Substitutions in a minibinder designed against a restriction endonuclease S subunit

The starting design is a 67-residue minibinder that lays three helices and a short strand against restriction endonuclease subunit S from Lactobacillaceae. All structures are computed, and every change in binding reflects a model's prediction of the interface, not a measurement.

Target sequence, possibly one domain of the protein: MTKNGQKPQLRFSGFNNNWESKSFEKLLNYEQPTKYIVKKADYISQGTPVLTANKSFVLGYTNETNVYQNIPAIIFDDFTLESKYVDFPFMVKSSAIKILTSENSNLFFIYQLLNNQRFVQEGHSRHYISVVQKKKVLVPSIQEQNKISDLIKQLEDNIELNSNTIVLLKKLKEFLLQSMFL

Starting binder sequence: MPTEFEKKAIEAYREIKRLNKEGKLSPEEQIRYALSFFGLEYIGSPDSPESLDAVVALLAYGRKAAK

Predicted starting complex, target first:
Amino acid sequence: MTKNGQKPQLRFSGFNNNWESKSFEKLLNYEQPTKYIVKKADYISQGTPVLTANKSFVLGYTNETNVYQNIPAIIFDDFTLESKYVDFPFMVKSSAIKILTSENSNLFFIYQLLNNQRFVQEGHSRHYISVVQKKKVLVPSIQEQNKISDLIKQLEDNIELNSNTIVLLKKLKEFLLQSMFL
Amino acid sequence: MPTEFEKKAIEAYREIKRLNKEGKLSPEEQIRYALSFFGLEYIGSPDSPESLDAVVALLAYGRKAAK
């Protein structure tokens, strides 16, 4: 799949403008996780999920009350450089889990951009602030972000609902992400 | 309850099946037409193997969803 500089090959009708360069620090708000870190690591089977951004994702549940509720949010692990998009209230395991939100961009769209980035882990910075925030990416208007986000989200919802067609829908998802994103 | 995505995939499958019986679509036309059901337009030629594979997958999904 060949990208055409500042315009993707596949777009919704009516969008012709170049995508514009912006850093992640302009697209995302960083929120200190401190208030939302669990005090006890003896998790229970019900309650508020306690998250990591890695493959484990949900470590367990807690009845602690300092629950993060400004959802949706991205959680980003500053050690593994992995992220998850979260649309339910949560708490986090540690200060390594950074909480990112947006005010003037589509968070799900920015999450897809973030996942498409390649950050170097070998002997270099593992801080969101020092590496990820400075990274520049191309983004479209908020209107186009919303339309792309809605399409991909609908596809993900169908993937979850339809195990018999999961391979077909994942192949389509990969194509759309490669063709509609710069 | 069918999603908006599922409805569009079913419609694309049915219309492309109809036109293919009539011999009216080239491979490129099939790709462009299928994507148009989602409001999408290609810039330039959709001649990559990935674009064909994606549309085949979309239409197969639409066929299964149509029952």

The binder segment from G39 to I43 pairs through backbone hydrogen bonds with target residues Q9, R11 and S13. Binder L40 sits among target L10, F12, L151 and M180, while binder F5, in helix 1, meets target L151, L155, L169 and L172. Helix 3 of the binder runs along target T165, L168, L169, L172 and F175. Each design is made from, and compared with, the best one so far, called the template. All substitutions are in the binder.

The first design carries K64I in helix 3, where the lysine rests against target T165. If K64I is applied, binding is predicted to stay about flat. Isoleucine keeps the same contact, which suggests that it depends on the nonpolar part of the side chain more than on charge. The template is unchanged.

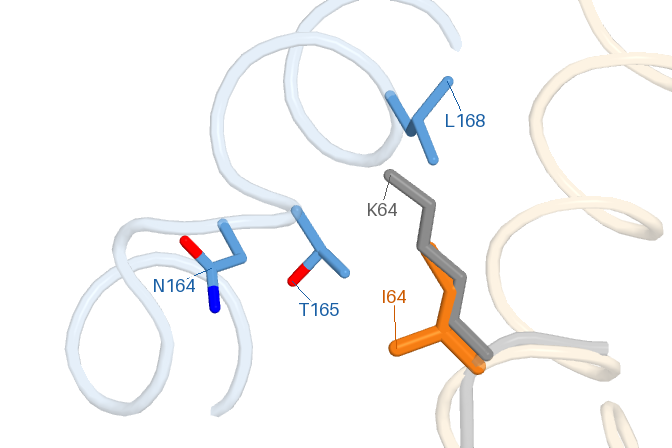
K64I is shown near target N164, T165 and L168, with the old side chain gray, the new one orange and target residues blue. In every panel, a dashed line is a polar contact in that particular model; the text goes by what most predictions agree on, which may be fewer bonds.

E6G removes a helix 1 glutamate that only grazes target N158. The substitution has a roughly neutral influence on predicted binding. Glycine makes no lasting contact with the target, and the glutamate probably contributes little to begin with. The template keeps E6.

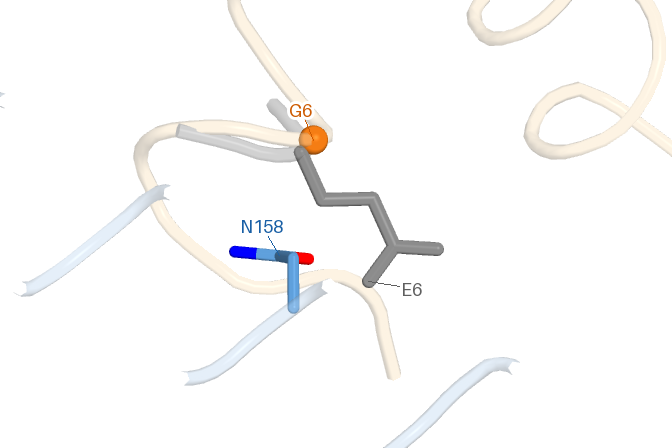
E6G is shown beside target N158.

A54M lengthens a helix 3 residue that touches target F175. In the computational screen, it is predicted to leave binding essentially unchanged. Methionine also reaches target L172, as does binder A57. Binder L35 now meets target L10 and binder Y42 hydrogen bonds to target Q9, but binder S51 loses F175. These shifts may offset one another, and A54M is not kept.

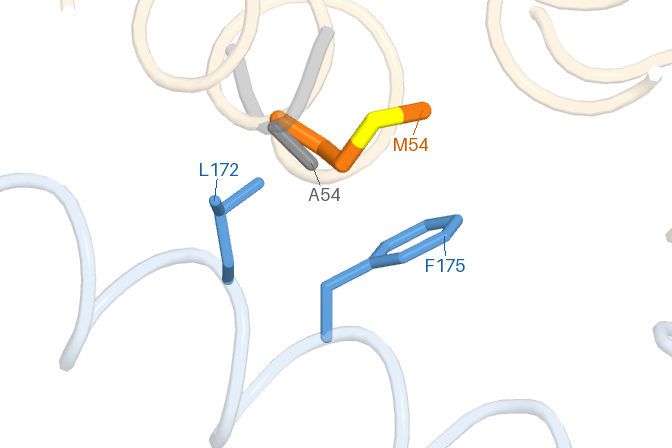
A54M is shown with target L172 and F175.

S51A removes the hydroxyl from a helix 3 serine that also lies against target F175. The modelled interaction with the target benefits. Alanine retains the contact and adds no partner. A methyl group probably suits the aromatic ring better than a hydroxyl does, and alanine also favors helix formation. This design becomes the template.

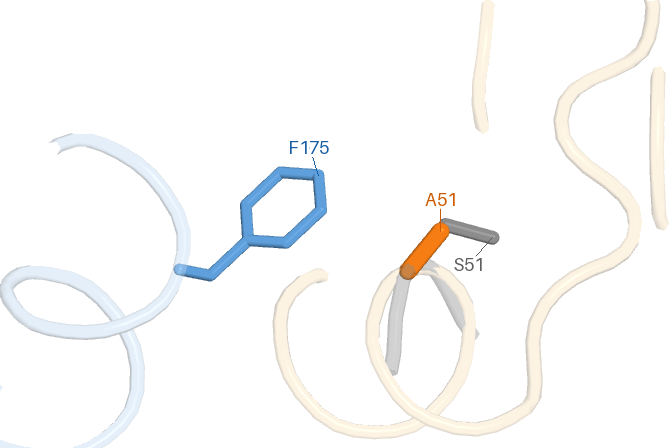
S51A is shown next to target F175.

Y61F alters a helix 3 tyrosine that hydrogen bonds to target N158 and contacts target T165 and L169. With this substitution applied, binding is predicted to go up. Phenylalanine gives up the hydrogen bond, keeps T165 and L169, and touches target N162. The ring thus appears to be the useful part, and the hydroxyl may cost more to withdraw from water than its bond repays. Y61F joins S51A in the template.

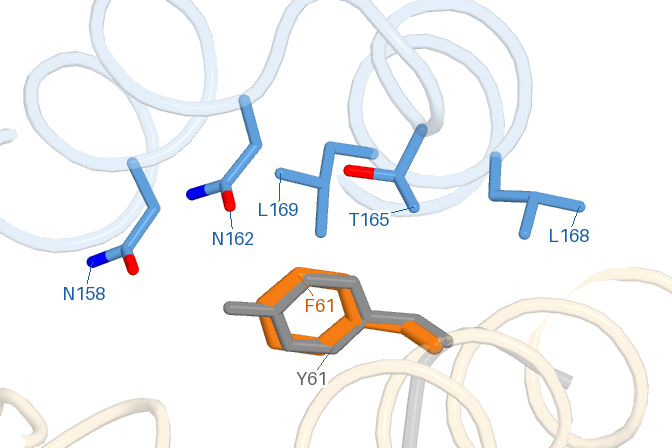
Y61F is shown among target N158, N162, T165, L168 and L169.

A57N places an amide in helix 3, where alanine faces target L168. The substitution is predicted to disfavor binding. Asparagine touches L168 and target K171, but binder F5 loses target L169 and L172, and binder Y42 loses target F175. A larger, polar residue with a weak helix preference may unsettle this nonpolar face, with effects some distance away. A57 is retained.

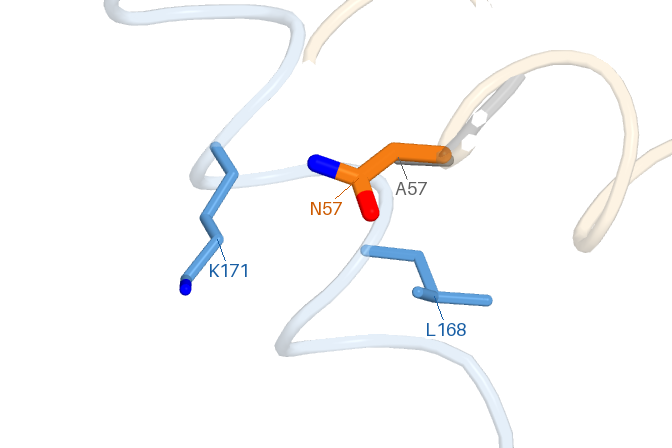
A57N is shown with target L168 and K171.

T3D introduces a negative charge in the N-terminal loop, where threonine hydrogen bonds to target N158. The screen predicts that it weakens binding greatly. Aspartate still bonds to N158 and the backbone of binder F5 gains a hydrogen bond to target Q154, while binder L40 loses target L151. The contacts do not readily explain so large a drop. The template keeps T3.

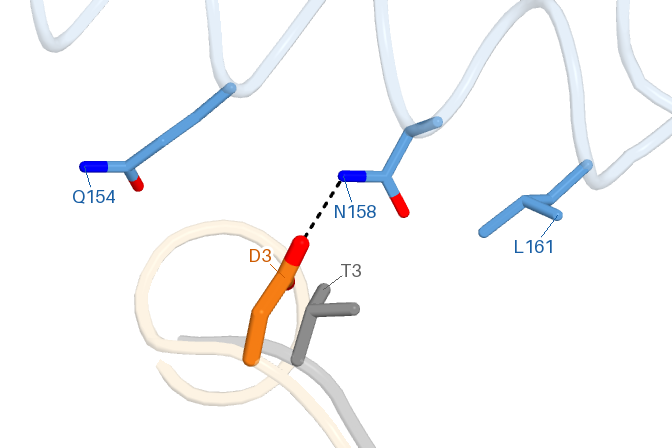
T3D is shown near target Q154, N158 and L161.

The next design combines K17R and A60E. K17, in helix 1, has no lasting target contact, and A60, in helix 3, touches target L168. The predicted interaction benefits from the pair. R17 remains off the interface, E60 still meets L168, and binder F61 loses target N162. The contacts offer no clear reason for the gain, and neither substitution can be credited alone. Both enter the template.

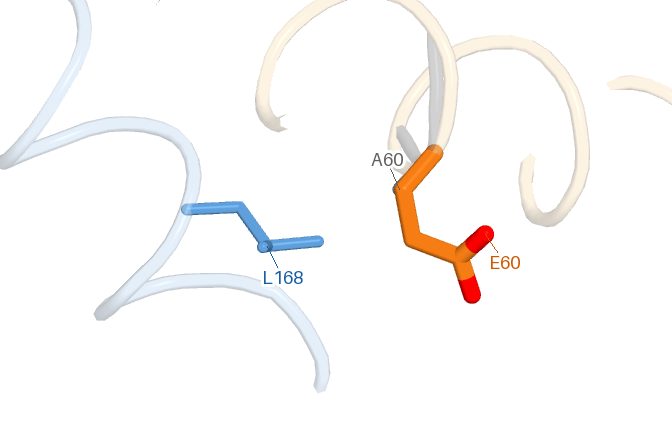
A60E is shown against target L168.

F38W and E60I are then made together. F38, in helix 2, lightly brushes target F12 and L151, and E60 lies against target L168. If both are applied, binding is predicted to go down sharply. W38 settles against L151 and I60 keeps L168, but binder L40 loses L151 and binder A57 loses target K171. The bulky indole may displace L40, although the removal of the glutamate could matter as well. Neither is kept.

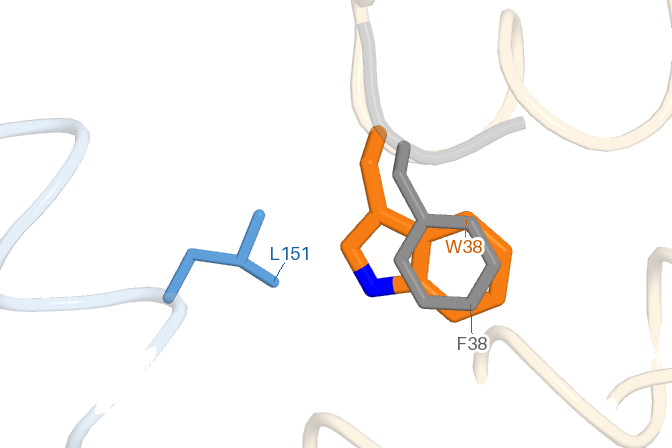
F38W is shown beside target L151.

T3D is now made in the template containing R17 and E60, where the threonine again hydrogen bonds to target N158. Here its influence on predicted binding is about neutral. Aspartate preserves that bond, and no other contact changes. The earlier drop therefore seems to depend on the surrounding sequence or on variability in the prediction, and is weak evidence against aspartate itself. T3 stays.

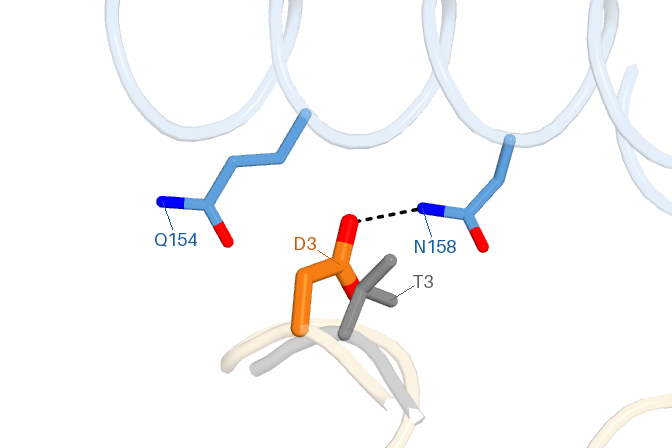
T3D is shown with target Q154 and N158.

I43K changes the loop residue just after the strand, which rests against target Q9 and shares a backbone hydrogen bond with it. The screen predicts little change in binding. Lysine loses the side-chain contact but keeps the backbone bond, so the main chain probably does most of the work here. The template is unchanged.

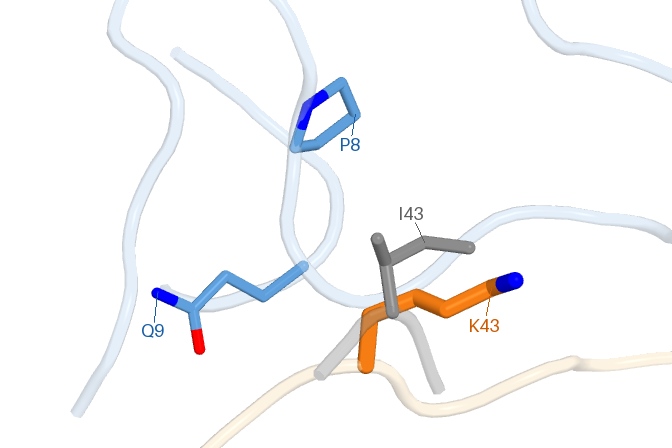
I43K is shown near target P8 and Q9.

Y42F removes the hydroxyl from a strand residue that contacts target L10 and F175. The modelled interaction is largely unaffected. Phenylalanine holds both contacts and also touches target Q9. As at position 61, the ring seems sufficient, although here removing the hydroxyl brings no gain. Y42 is retained.

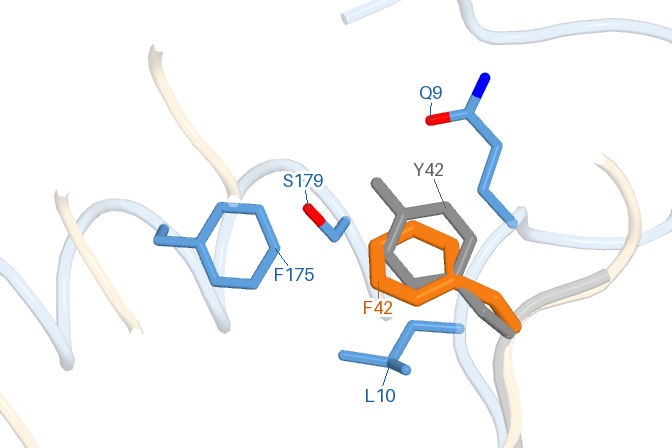
Y42F is shown among target Q9, L10, F175 and S179.

E41Q is paired with A54V. E41, in the strand, pairs with the backbone of target R11 and both touches and hydrogen bonds to target S13, while A54 in this template contacts target L172 and F175. If both are applied, binding is expected to fall steeply. Q41 keeps the backbone pairing and still touches S13, but loses the hydrogen bond to it. V54 keeps both of its partners. Binder G39 also loses a backbone bond to S13, and binder A57 and L58 lose target K171 and L172, respectively. Neutralizing the glutamate may loosen the strand, and β-branched valine may fit the helix less well than alanine or flexible methionine. The two effects cannot be separated, and neither substitution is kept.

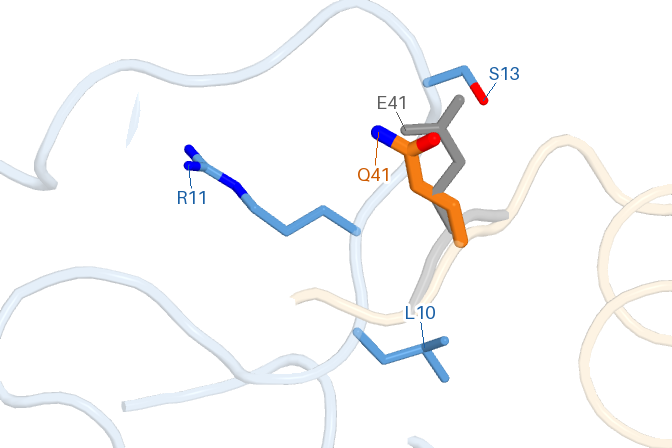
E41Q is shown with target L10, R11 and S13.

Another design combines L35R and I43M. L35, in helix 2, lies against target L10, and I43 holds target Q9 through both backbone and side chain. Together they strongly disfavor binding in the model. M43 keeps both interactions, whereas R35 only skims L10. Binder E50 gains target F175, but binder L40 loses target L151 and binder A57 loses target K171. Since position 43 tolerates lysine, a charge in place of the nonpolar L35 is the likelier cause, though it is not tested alone. The template stands.

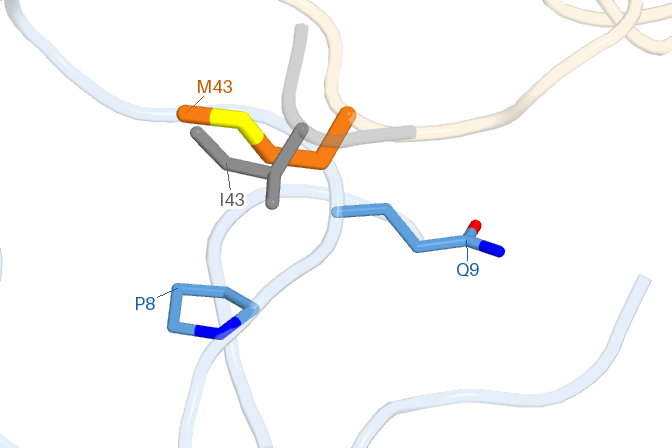
I43M is shown near target P8 and Q9.

E50A shortens a helix 3 glutamate that makes only marginal contact with target F175. The screen predicts that binding stays about the same. Alanine is equally peripheral to F175, suggesting that neither the length nor the charge of this side chain matters much. E50 is retained.

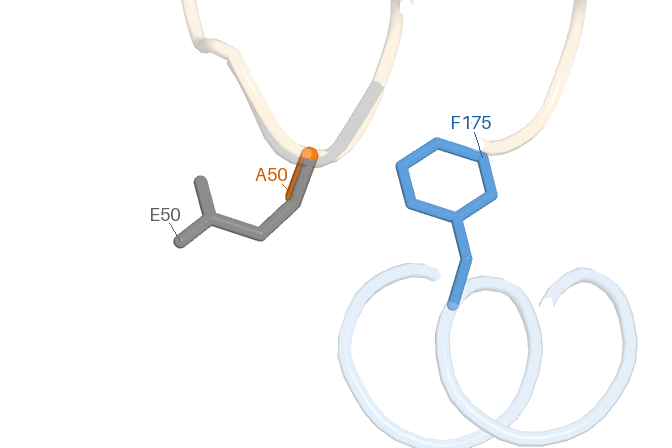
E50A is shown beside target F175.

E50Q and D53Q replace acidic helix 3 residues that graze target F175 and K171, respectively. The predicted interaction is essentially unaffected. The glutamines make the same faint contacts, so any attraction between D53 and the target lysine probably adds little. Neither is carried forward.

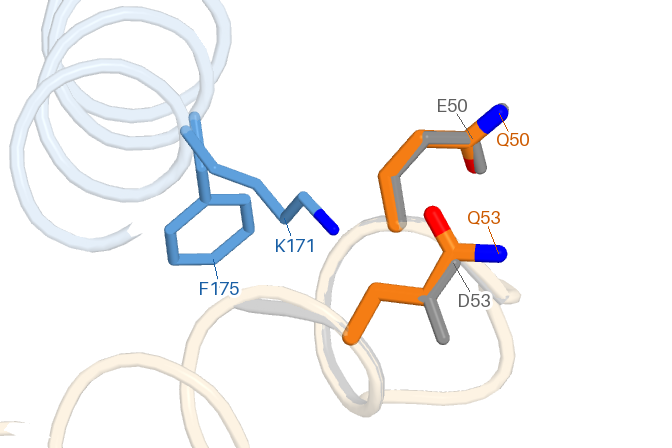
E50Q and D53Q are shown with target K171 and F175.

The best design overall carries K17R, S51A, A60E and Y61F. Its interface is modelled with confidence, and it is predicted to bind far better than the starting design.

Final binder sequence: MPTEFEKKAIEAYREIRRLNKEGKLSPEEQIRYALSFFGLEYIGSPDSPEALDAVVALLEFGRKAAK

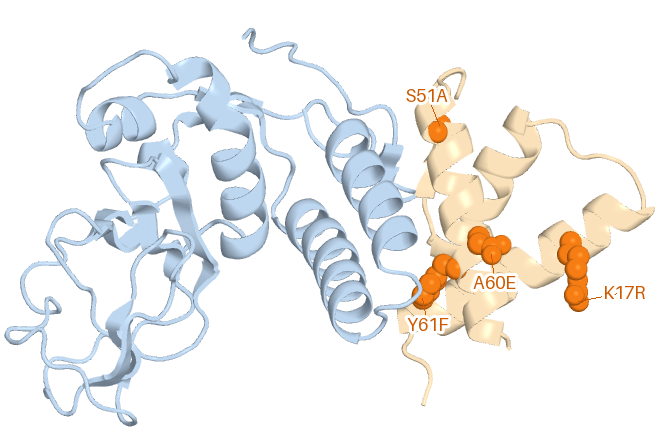
The final complex is shown with the target pale blue, the binder pale orange and side chains that differ from the start as orange spheres.

For this target, the predictions favor a binder that combines backbone pairing along target Q9 to S13 with close nonpolar contact on the target helices. Binder F5, L40 and L58 supply large hydrophobic side chains throughout, although none is varied directly. Aromatic rings suit binder position 42, against target L10 and F175, and position 61, against target T165 and L169, where phenylalanine is preferred to tyrosine. Alanine is favored over serine at 51 and over asparagine at 57, and serves as well as methionine at 54. R17 and E60 are favored as a pair. Positions 6, 43, 50, 53 and 64 tolerate change without gain, and position 3 accepts aspartate in one template but not another.

The predictions argue against a larger polar residue facing target L168 from position 57. Less certainly, because these substitutions appear only in pairs, they argue against charge at 35, extra bulk at 38, β-branching at 54 or 60, and removal of the glutamate at 41. The contact between binder L40 and target L151 is lost in most of the steep predicted declines and appears worth preserving.